# Designing a minibinder against an organic solvent tolerance-like domain

Our target is the organic solvent tolerance-like N-terminal domain-containing protein of a Gammaproteobacteria bacterium, possibly just one domain of it.

Target sequence: MRTILLGFFMLVVSSFTLADHHALSLEARQARTEMTITSIDLGNEESVITAEANMGEYGRTYASYHLSYNRDGNGGTYTAQGRGYVDDTTMLSAYAAGTWHRDGVLIVMDEIVNLSDGTQNLGRIVVNPLARTMVMDVYILK

Starting binder, 71 residues: DDDIEEIIEAALRFDEDPEAFFDLRDLARDFNIRLHIIFDDDGGFYVTINLNNKDDDDDDEIIRFFIKLIS

Predicted starting complex, target first:
């Protein structure tokens, strides 16, 4: 590669990126959002948490989280379903799957979300049962 | 019943003891029962204890009570 051509080509190439399907880069989809827990169902090997909030671009939202327990009860997998009412005529639905674990008095959840408009997100959720809150960070996957 | 008393005692701590949620979860596991908690807008909550003995006669044993949290 010639030095002069490399210098000029690097200016052009540096503003021009190709997709790398193996690379993961996380940009926030929206600001950190808080949901309020509305109900909790506790079973011997599973639980269900319902929550609601206003979630920025997704409008007013309602969600249910279905946690399954590992043997020790301190972690597991979960699925979630949600609906967001963006405005009077627009509704989005979402399905998520992920993992959860207990961290002291908190529950930490990591999920992948597919929405009905084709967008996809990575989520980190911290559940605080005492405060009845779920605090969410949402990152762009698609 | 002593099991029900333990559940009530843990539920009464729910809004002030950060461990109470996990205590209730552990009680549901230890007693093999289902607890349903619905939070009221005014700061109380309802607790439903499902003592379902599914194999006996299909009748569910259900205990429901309300806990008013006085802030």
């Amino acid at each position: 590669m010639r030095t002069i051509l490399l210098g000029f080509f690097m200016l052009v190439v540096s503003s021009f990126t190709l997709a790398d399907h193996h690379a993961l880069s996380l940009e926030a989809r929206q600001a950190r959002t808080e949901m309020t827990i509305t109900s909790i169902d506790l079973g011997n090997e599973e639980s269900v948490i319902t929550a609601e909030a206003n979630m920025g671009e997704y409008g007013r939202t309602y969600a249910s989280y279905h946690l399954s327990y590992n043997r020790d009860g301190n972690g597991g997998t979960y699925t979630a379903q949600g609906r967001g009412y963006v405005d009077d005529t627009t509704m989005l639905s979402a399905y998520a799957a992920g993992t959860w674990h207990r961290d002291g008095v908190l529950i930490v959840m990591d999920e992948i979300v597919n929405l009905s408009d084709g967008t996809q997100n990575l989520g980190r959720i911290v559940v605080n049962p005492l405060a009845r809150t779920m605090v969410m960070d949402v990152y762009i996957l698609k | 019943d002593d099991d029900i008393e333990e559940i009530i005692e843990a539920a009464l701590r729910f809004d002030e003891d950060p461990e109470a949620f996990f205590d209730l979860r552990d009680l549901a596991r230890d007693f093999n029962i289902r607890l349903h908690i619905i939070f009221d807008d005014d700061g109380g909550f309802y607790v439903t204890i499902n003592l379902n003995n599914k194999d006996d006669d299909d009748d569910d044993e259900i205990i429901r009570f309300f806990i008013k949290l006085i802030s």

The site includes a target strand, I37 to L42, and nearby residues such as N44, Y69, R102, V105, I107 and R132. The binder pairs its first strand with that strand and lays its second helix alongside. Every structure and every shift in binding here comes from prediction, not experiment.

Each mutant is built on the current lead, the best design so far. Edited positions are always the binder's.

## The helices and the paired strand

We begin with E to K at position 19, R to P at 25, R to N at 29 and R to H at 34. E19, R29 and R34 form salt bridges with target R102, E45 and D41 respectively, while R25 lies against target L42 and Y69. The predicted loss is large, and the binder cannot be reliably placed. Proline may disrupt the helix, though the edits cannot be separated.

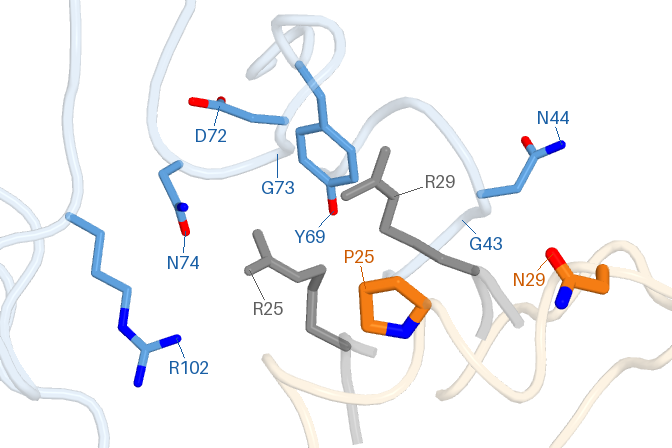
R to N at 29 and R to P at 25, overlaid on the earlier pose near target N44 and Y69, with old side chains gray, new ones orange and the target blue. Dashes in these pictures mark polar contacts in a single prediction; some don't hold up in repeat predictions, and the text doesn't count them.

Next come F to Y at position 14, which grazes target P129, and F to M at 22, which rests on target R102, V105 and I107. This mutant scores below the lead. Y14 hydrogen-bonds to the target backbone at P129, but M22 loses target V105 and E19 loses its salt bridge. That patch may prefer a broad ring.

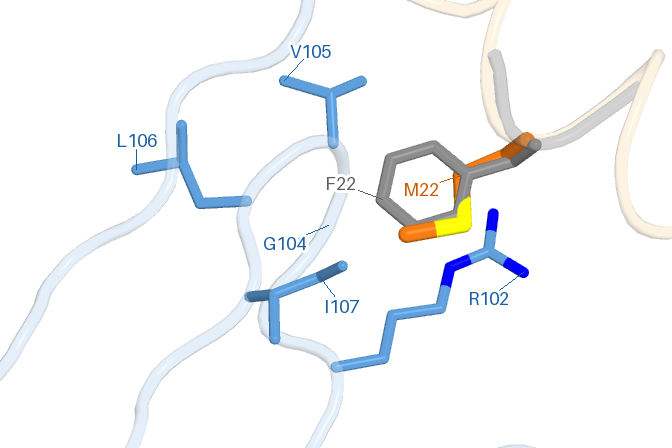
F to M at 22, beside target R102, V105 and I107.

Now take L to I at position 35 and I to M at 37, whose backbones pair with target L42 and I40. We get a predicted gain, and this becomes the current lead. The pairing holds, M37 adds side-chain contact with both residues, and binder A28 meets target G43. Flexible methionine probably settles well onto this hydrophobic surface, although I35 may contribute.

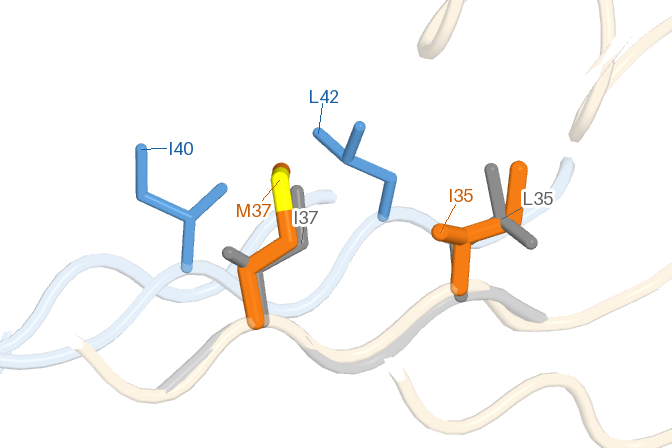
I to M at 37 and L to I at 35, with target I40 and L42.

Consider R to M at position 25 and F to P at 39. Besides its packing, R25 bonds to the backbone of target G73; F39 covers target I37 to I40 and R132, and pairs with T38. The mutant underperforms badly in silico. M25 keeps only the packing, while P39 covers less and loses its backbone bond. Proline has no amide hydrogen to donate, so it plausibly frays the strand pairing.

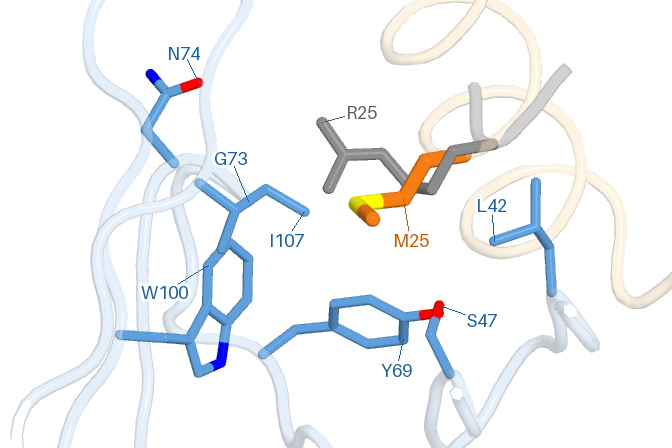
R to M at 25, near target L42, Y69 and G73.

## Around the target's G43 and N44 loop

Here we have E to D at position 19, A to R at 28, R to L at 34 and I to Y at 38. E19 and R34 bridge to target R102 and D41, A28 sits against target L42 and G43, and I38 skims target T38 and S39. Binding is far less likely, by the model. Both bridges vanish, R28 bonds to the backbone of target G43, and Y38 stays peripheral. Lost polar contacts or crowding at 28 could be responsible.

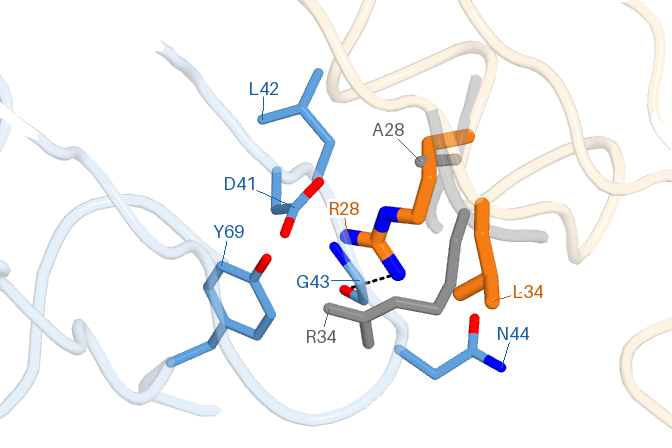
A to R at 28 and R to L at 34, around target D41, L42 and G43.

What about N to L at position 32 and F to I at 45? N32 hydrogen-bonds to target N44, and F45 brushes target R132. The mutant scores level with the lead, which stays. L32 and I45 lean on those same partners, so the hydrogen bond looks replaceable.

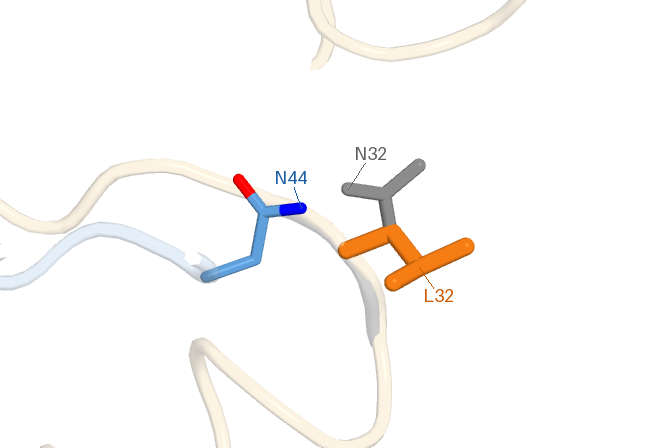
N to L at 32, beside target N44.

The next edits are D to A at position 15, the salt-bridge partner of target R132, and N to D at 32, beside target N44. The result is a predicted loss. A15 gives up the bridge, while D32 still bonds to N44. Either removing one negative charge or adding the other may be the cost.

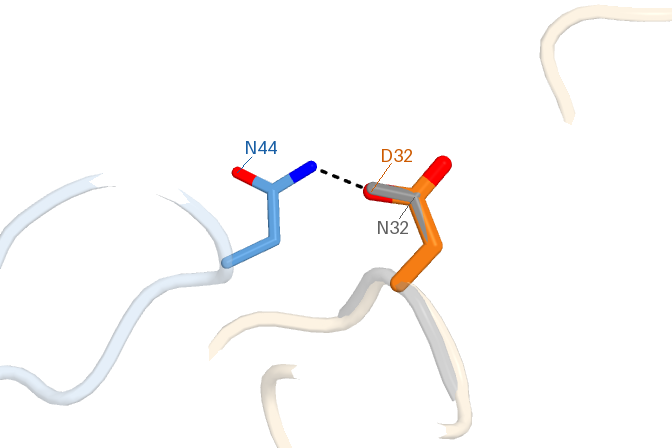
N to D at 32, beside target N44.

We turn to A to W at position 28, against target L42 and G43, and G to E at the binder's own position 43, on the fringe of target R132. This scores far below the lead, with no dependable binding arrangement. Tryptophan may be too bulky here, though replacing glycine could also strain the binder.

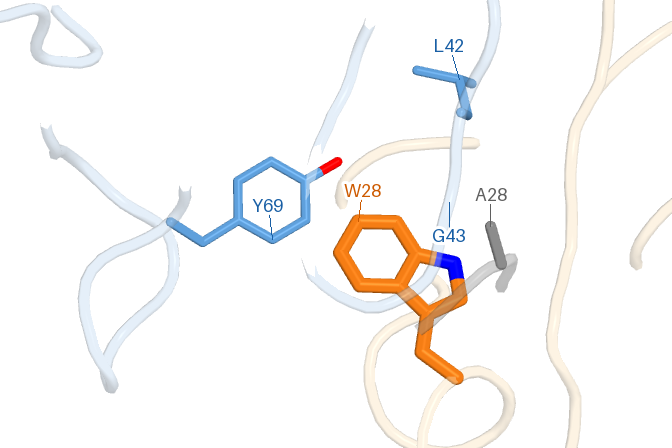
A to W at 28, overlaid on the earlier pose near target L42, G43 and Y69.

## Along the strand edge

Take I to V at position 33, lightly touching target L42 to N44, and H to K at 36, resting on target D41. The mutant outperforms the current lead in silico and replaces it. Lysine may complement the acidic D41, but the contacts are unchanged and do not explain the gain.

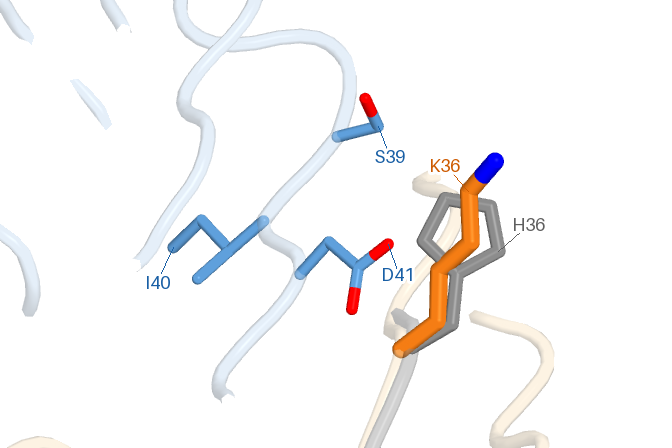
H to K at 36, with target S39, I40 and D41.

Now combine P to L at position 18, L to N at 24, R to L at 25 and M to V at 37. P18 contacts target V105 and L130; the others all border target L42, L24 only faintly. A large predicted loss follows, and no trustworthy complex emerges. Shortening M37 or making position 24 polar might undermine packing, but we have no contacts to check.

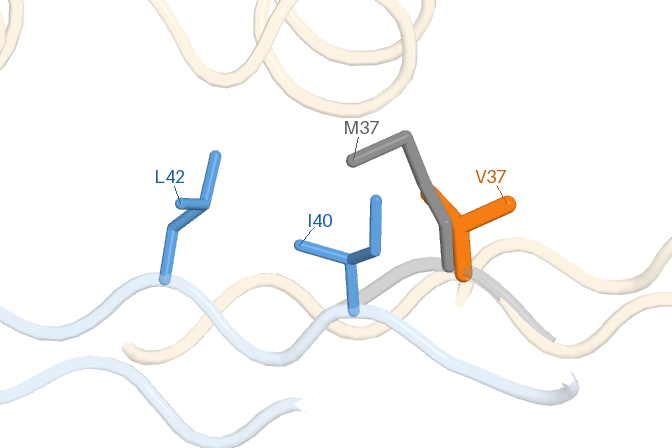
M to V at 37, with target I40 and L42.

Another mutant carries F to V at position 22, on target R102, V105 and I107, and M to F at 37, on target I40 and L42. By the model, it is much less likely to bind. V22 reaches only R102, and F37 keeps just its backbone bond. Hydrophobic character alone seems insufficient: valine may be too short, and phenylalanine too rigid.

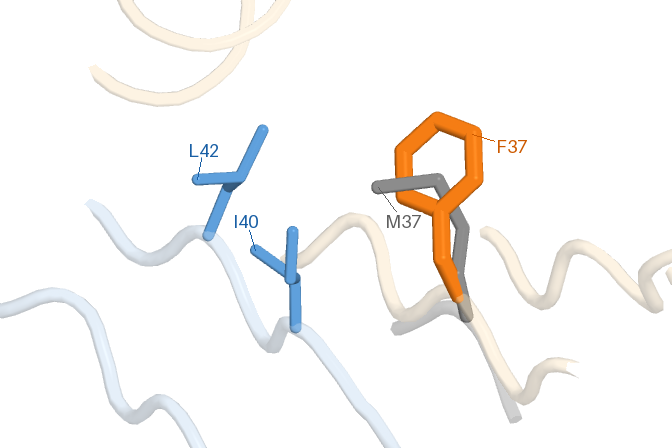
M to F at 37, with target I40 and L42.

Next are R to P at position 34, now bridging to target D41 and E46, and F to A at 39, spread over the target strand. This underperforms in silico. P34 loses the bridges, and A39 keeps its backbone bond but lets go of target I37, S39 and I40. Reduced packing and a proline within the strand may both hurt.

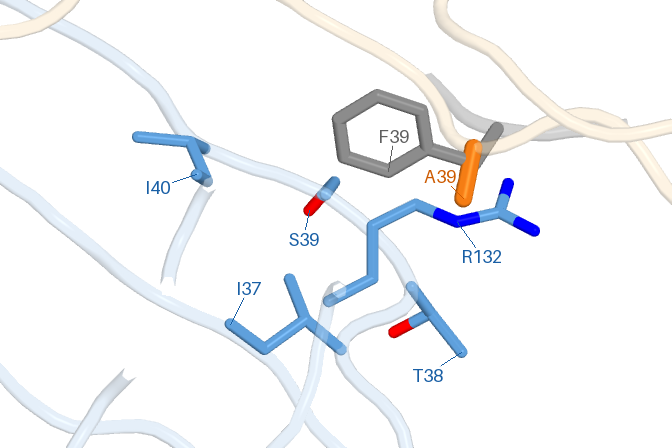
F to A at 39, with target I37 to I40 and R132.

Suppose we make R to K at position 34, again the partner of target D41 and E46, and F to Q at 45, at the edge of target R132. We see a predicted loss. K34 forms neither bridge, Q45 has no lasting contact, and M37 slips off target L42. Positive charge alone apparently does not preserve arginine's contacts.

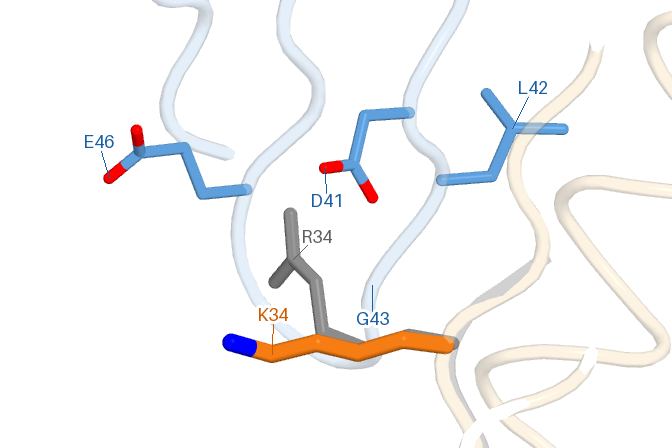
R to K at 34, near target D41 and E46.

## The helix face and the rim

Here come E to F at position 16, E to L at 19, R to K at 29 and I to F at 38. E16 and I38 hardly reach the target, E19 bridges to target R102, and R29 bonds to the backbone of target N44 and R71. The prediction is essentially unchanged, so the lead stays. L19 rests on target V105 and K29 on target N44, while both phenylalanines remain marginal. The lost polar contacts seem dispensable, or are offset by packing.

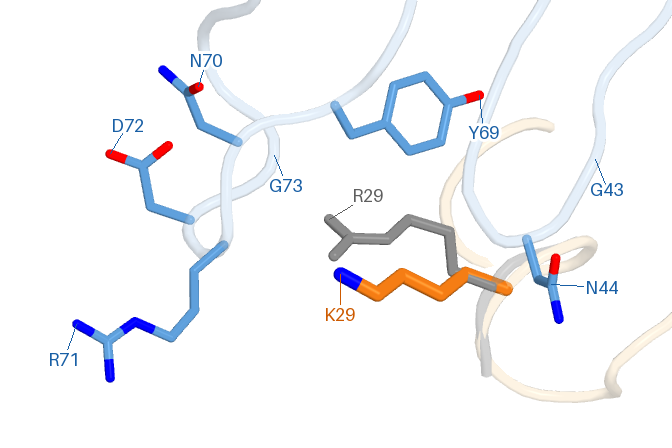
R to K at 29, near target N44, Y69 and R71.

Now consider P to A at position 18, R to N at 34, F to M at 45 and I to V at 62. P18 touches target V105 and L130, R34 holds its bridges, F45 grazes target R132, and I62 has no stable partner. The mutant scores above the current lead, and all four edits carry forward. A18 keeps proline's contacts, N34 hydrogen-bonds to target D41, and M45 and V62 stay off the target. Since the bridges from positions 34 and 15 disappear, the contacts offer no clear explanation.

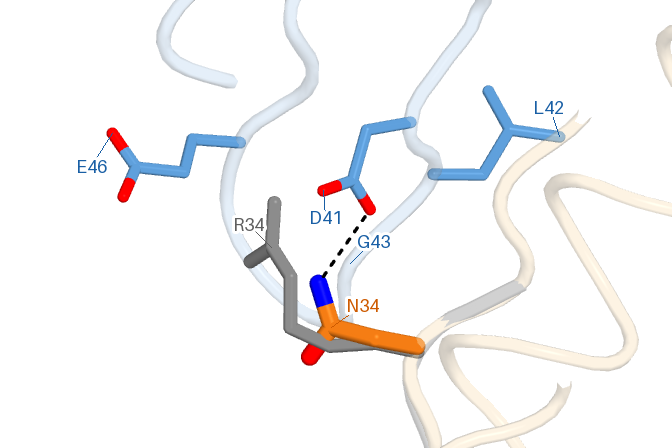
R to N at 34, near target D41 and E46.

Then we have D to E at position 2, off the interface, and R to L at 25, which contacts target L42, Y69 and G73. It is a tie in silico, and the lead stands. L25 keeps the packing but drops the G73 bond. Removing a positive charge near target R102 may compensate.

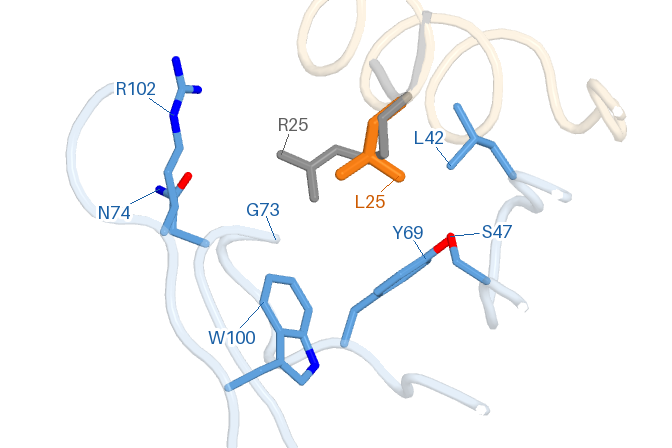
R to L at 25, with target L42, Y69, G73 and R102.

Take F to M at position 21, N to T at 32, I to V at 35 and M to Q at 37. F21 nestles among target I40, L42, I107 and P129, N32 bonds to target N44, and I35 and M37 pair with the target strand. The predicted loss is large, with no convincing placement of the binder. Losing the ring while making 37 polar plausibly erodes their shared hydrophobic patch.

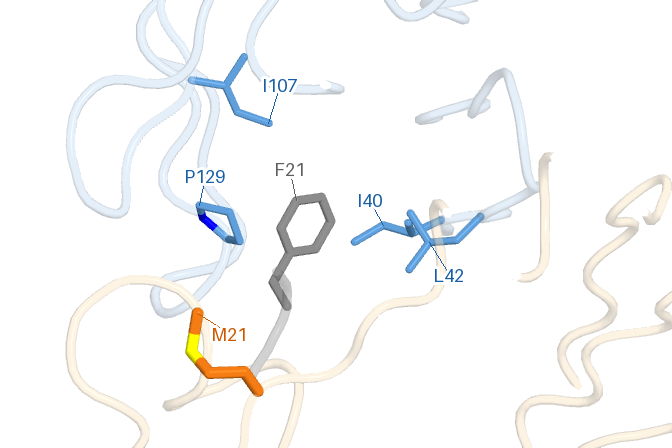
F to M at 21, overlaid on the earlier pose among target I40, L42, I107 and P129.

How about D to E at position 58, which has no steady partner, and S to N at 71, which skims target R132? The mutant is about as likely to bind, by the model, and is not kept. Both residues remain peripheral, which probably explains the tie.

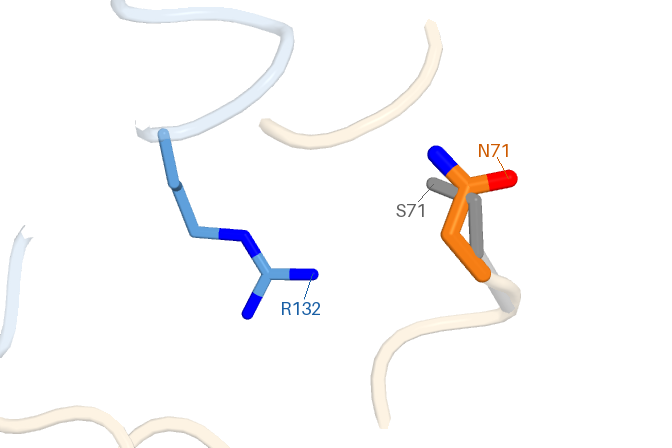
S to N at 71, near target R132.

Now E to N at position 16, brushing target L130, accompanies R to L at 25, against target L42, Y69 and G73. This scores on a par with the lead, which remains. N16 stays marginal, and L25 again keeps only the packing, suggesting that a nonpolar side chain suffices there.

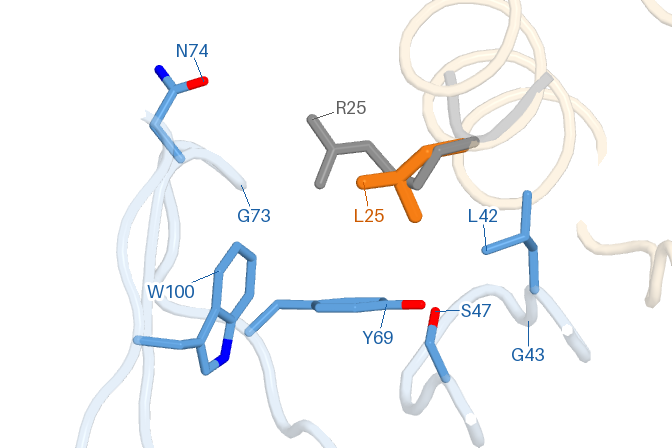
R to L at 25, with target L42, Y69 and G73.

## The whole interface

The best design carries A18, V33, N34, I35, K36, M37, M45 and V62. It shows a large predicted gain over the start, and its interface is modelled with confidence.

Final sequence: DDDIEEIIEAALRFDEDAEAFFDLRDLARDFNVNIKMIFDDDGGMYVTINLNNKDDDDDDEVIRFFIKLIS

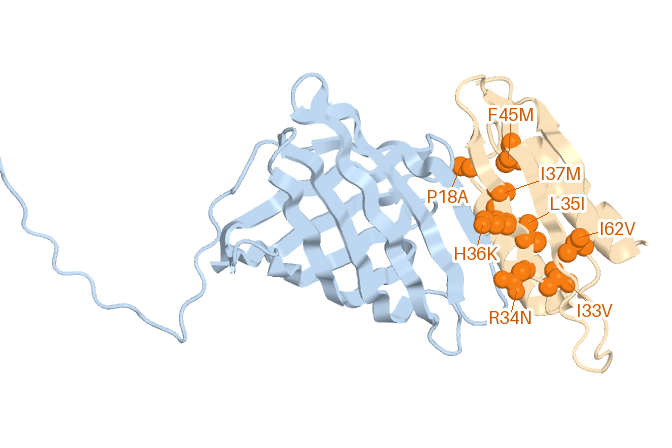
The final complex, with the target pale blue, the binder pale orange and side chains that differ from the start as orange spheres.

So what does this target want? The predictions favor a binder strand whose positions 35, 37 and 39 pair with target L42, I40 and T38. Around it they favor fitted hydrophobic side chains: F21 and M37 over target I40 and L42, F22 on target V105 and I107, and F39 along the strand.

Near target D41, they favor asparagine or arginine at binder position 34, with lysine at 36. Position 25 accepts arginine or leucine, and 19, 29 and 32 allow some change. Because the edits came in groups, these preferences are inferences. With that caution, the predictions favor keeping 28 small, and avoiding proline in the contact helix or paired strand and smaller residues in place of the rings at 21, 22 and 39.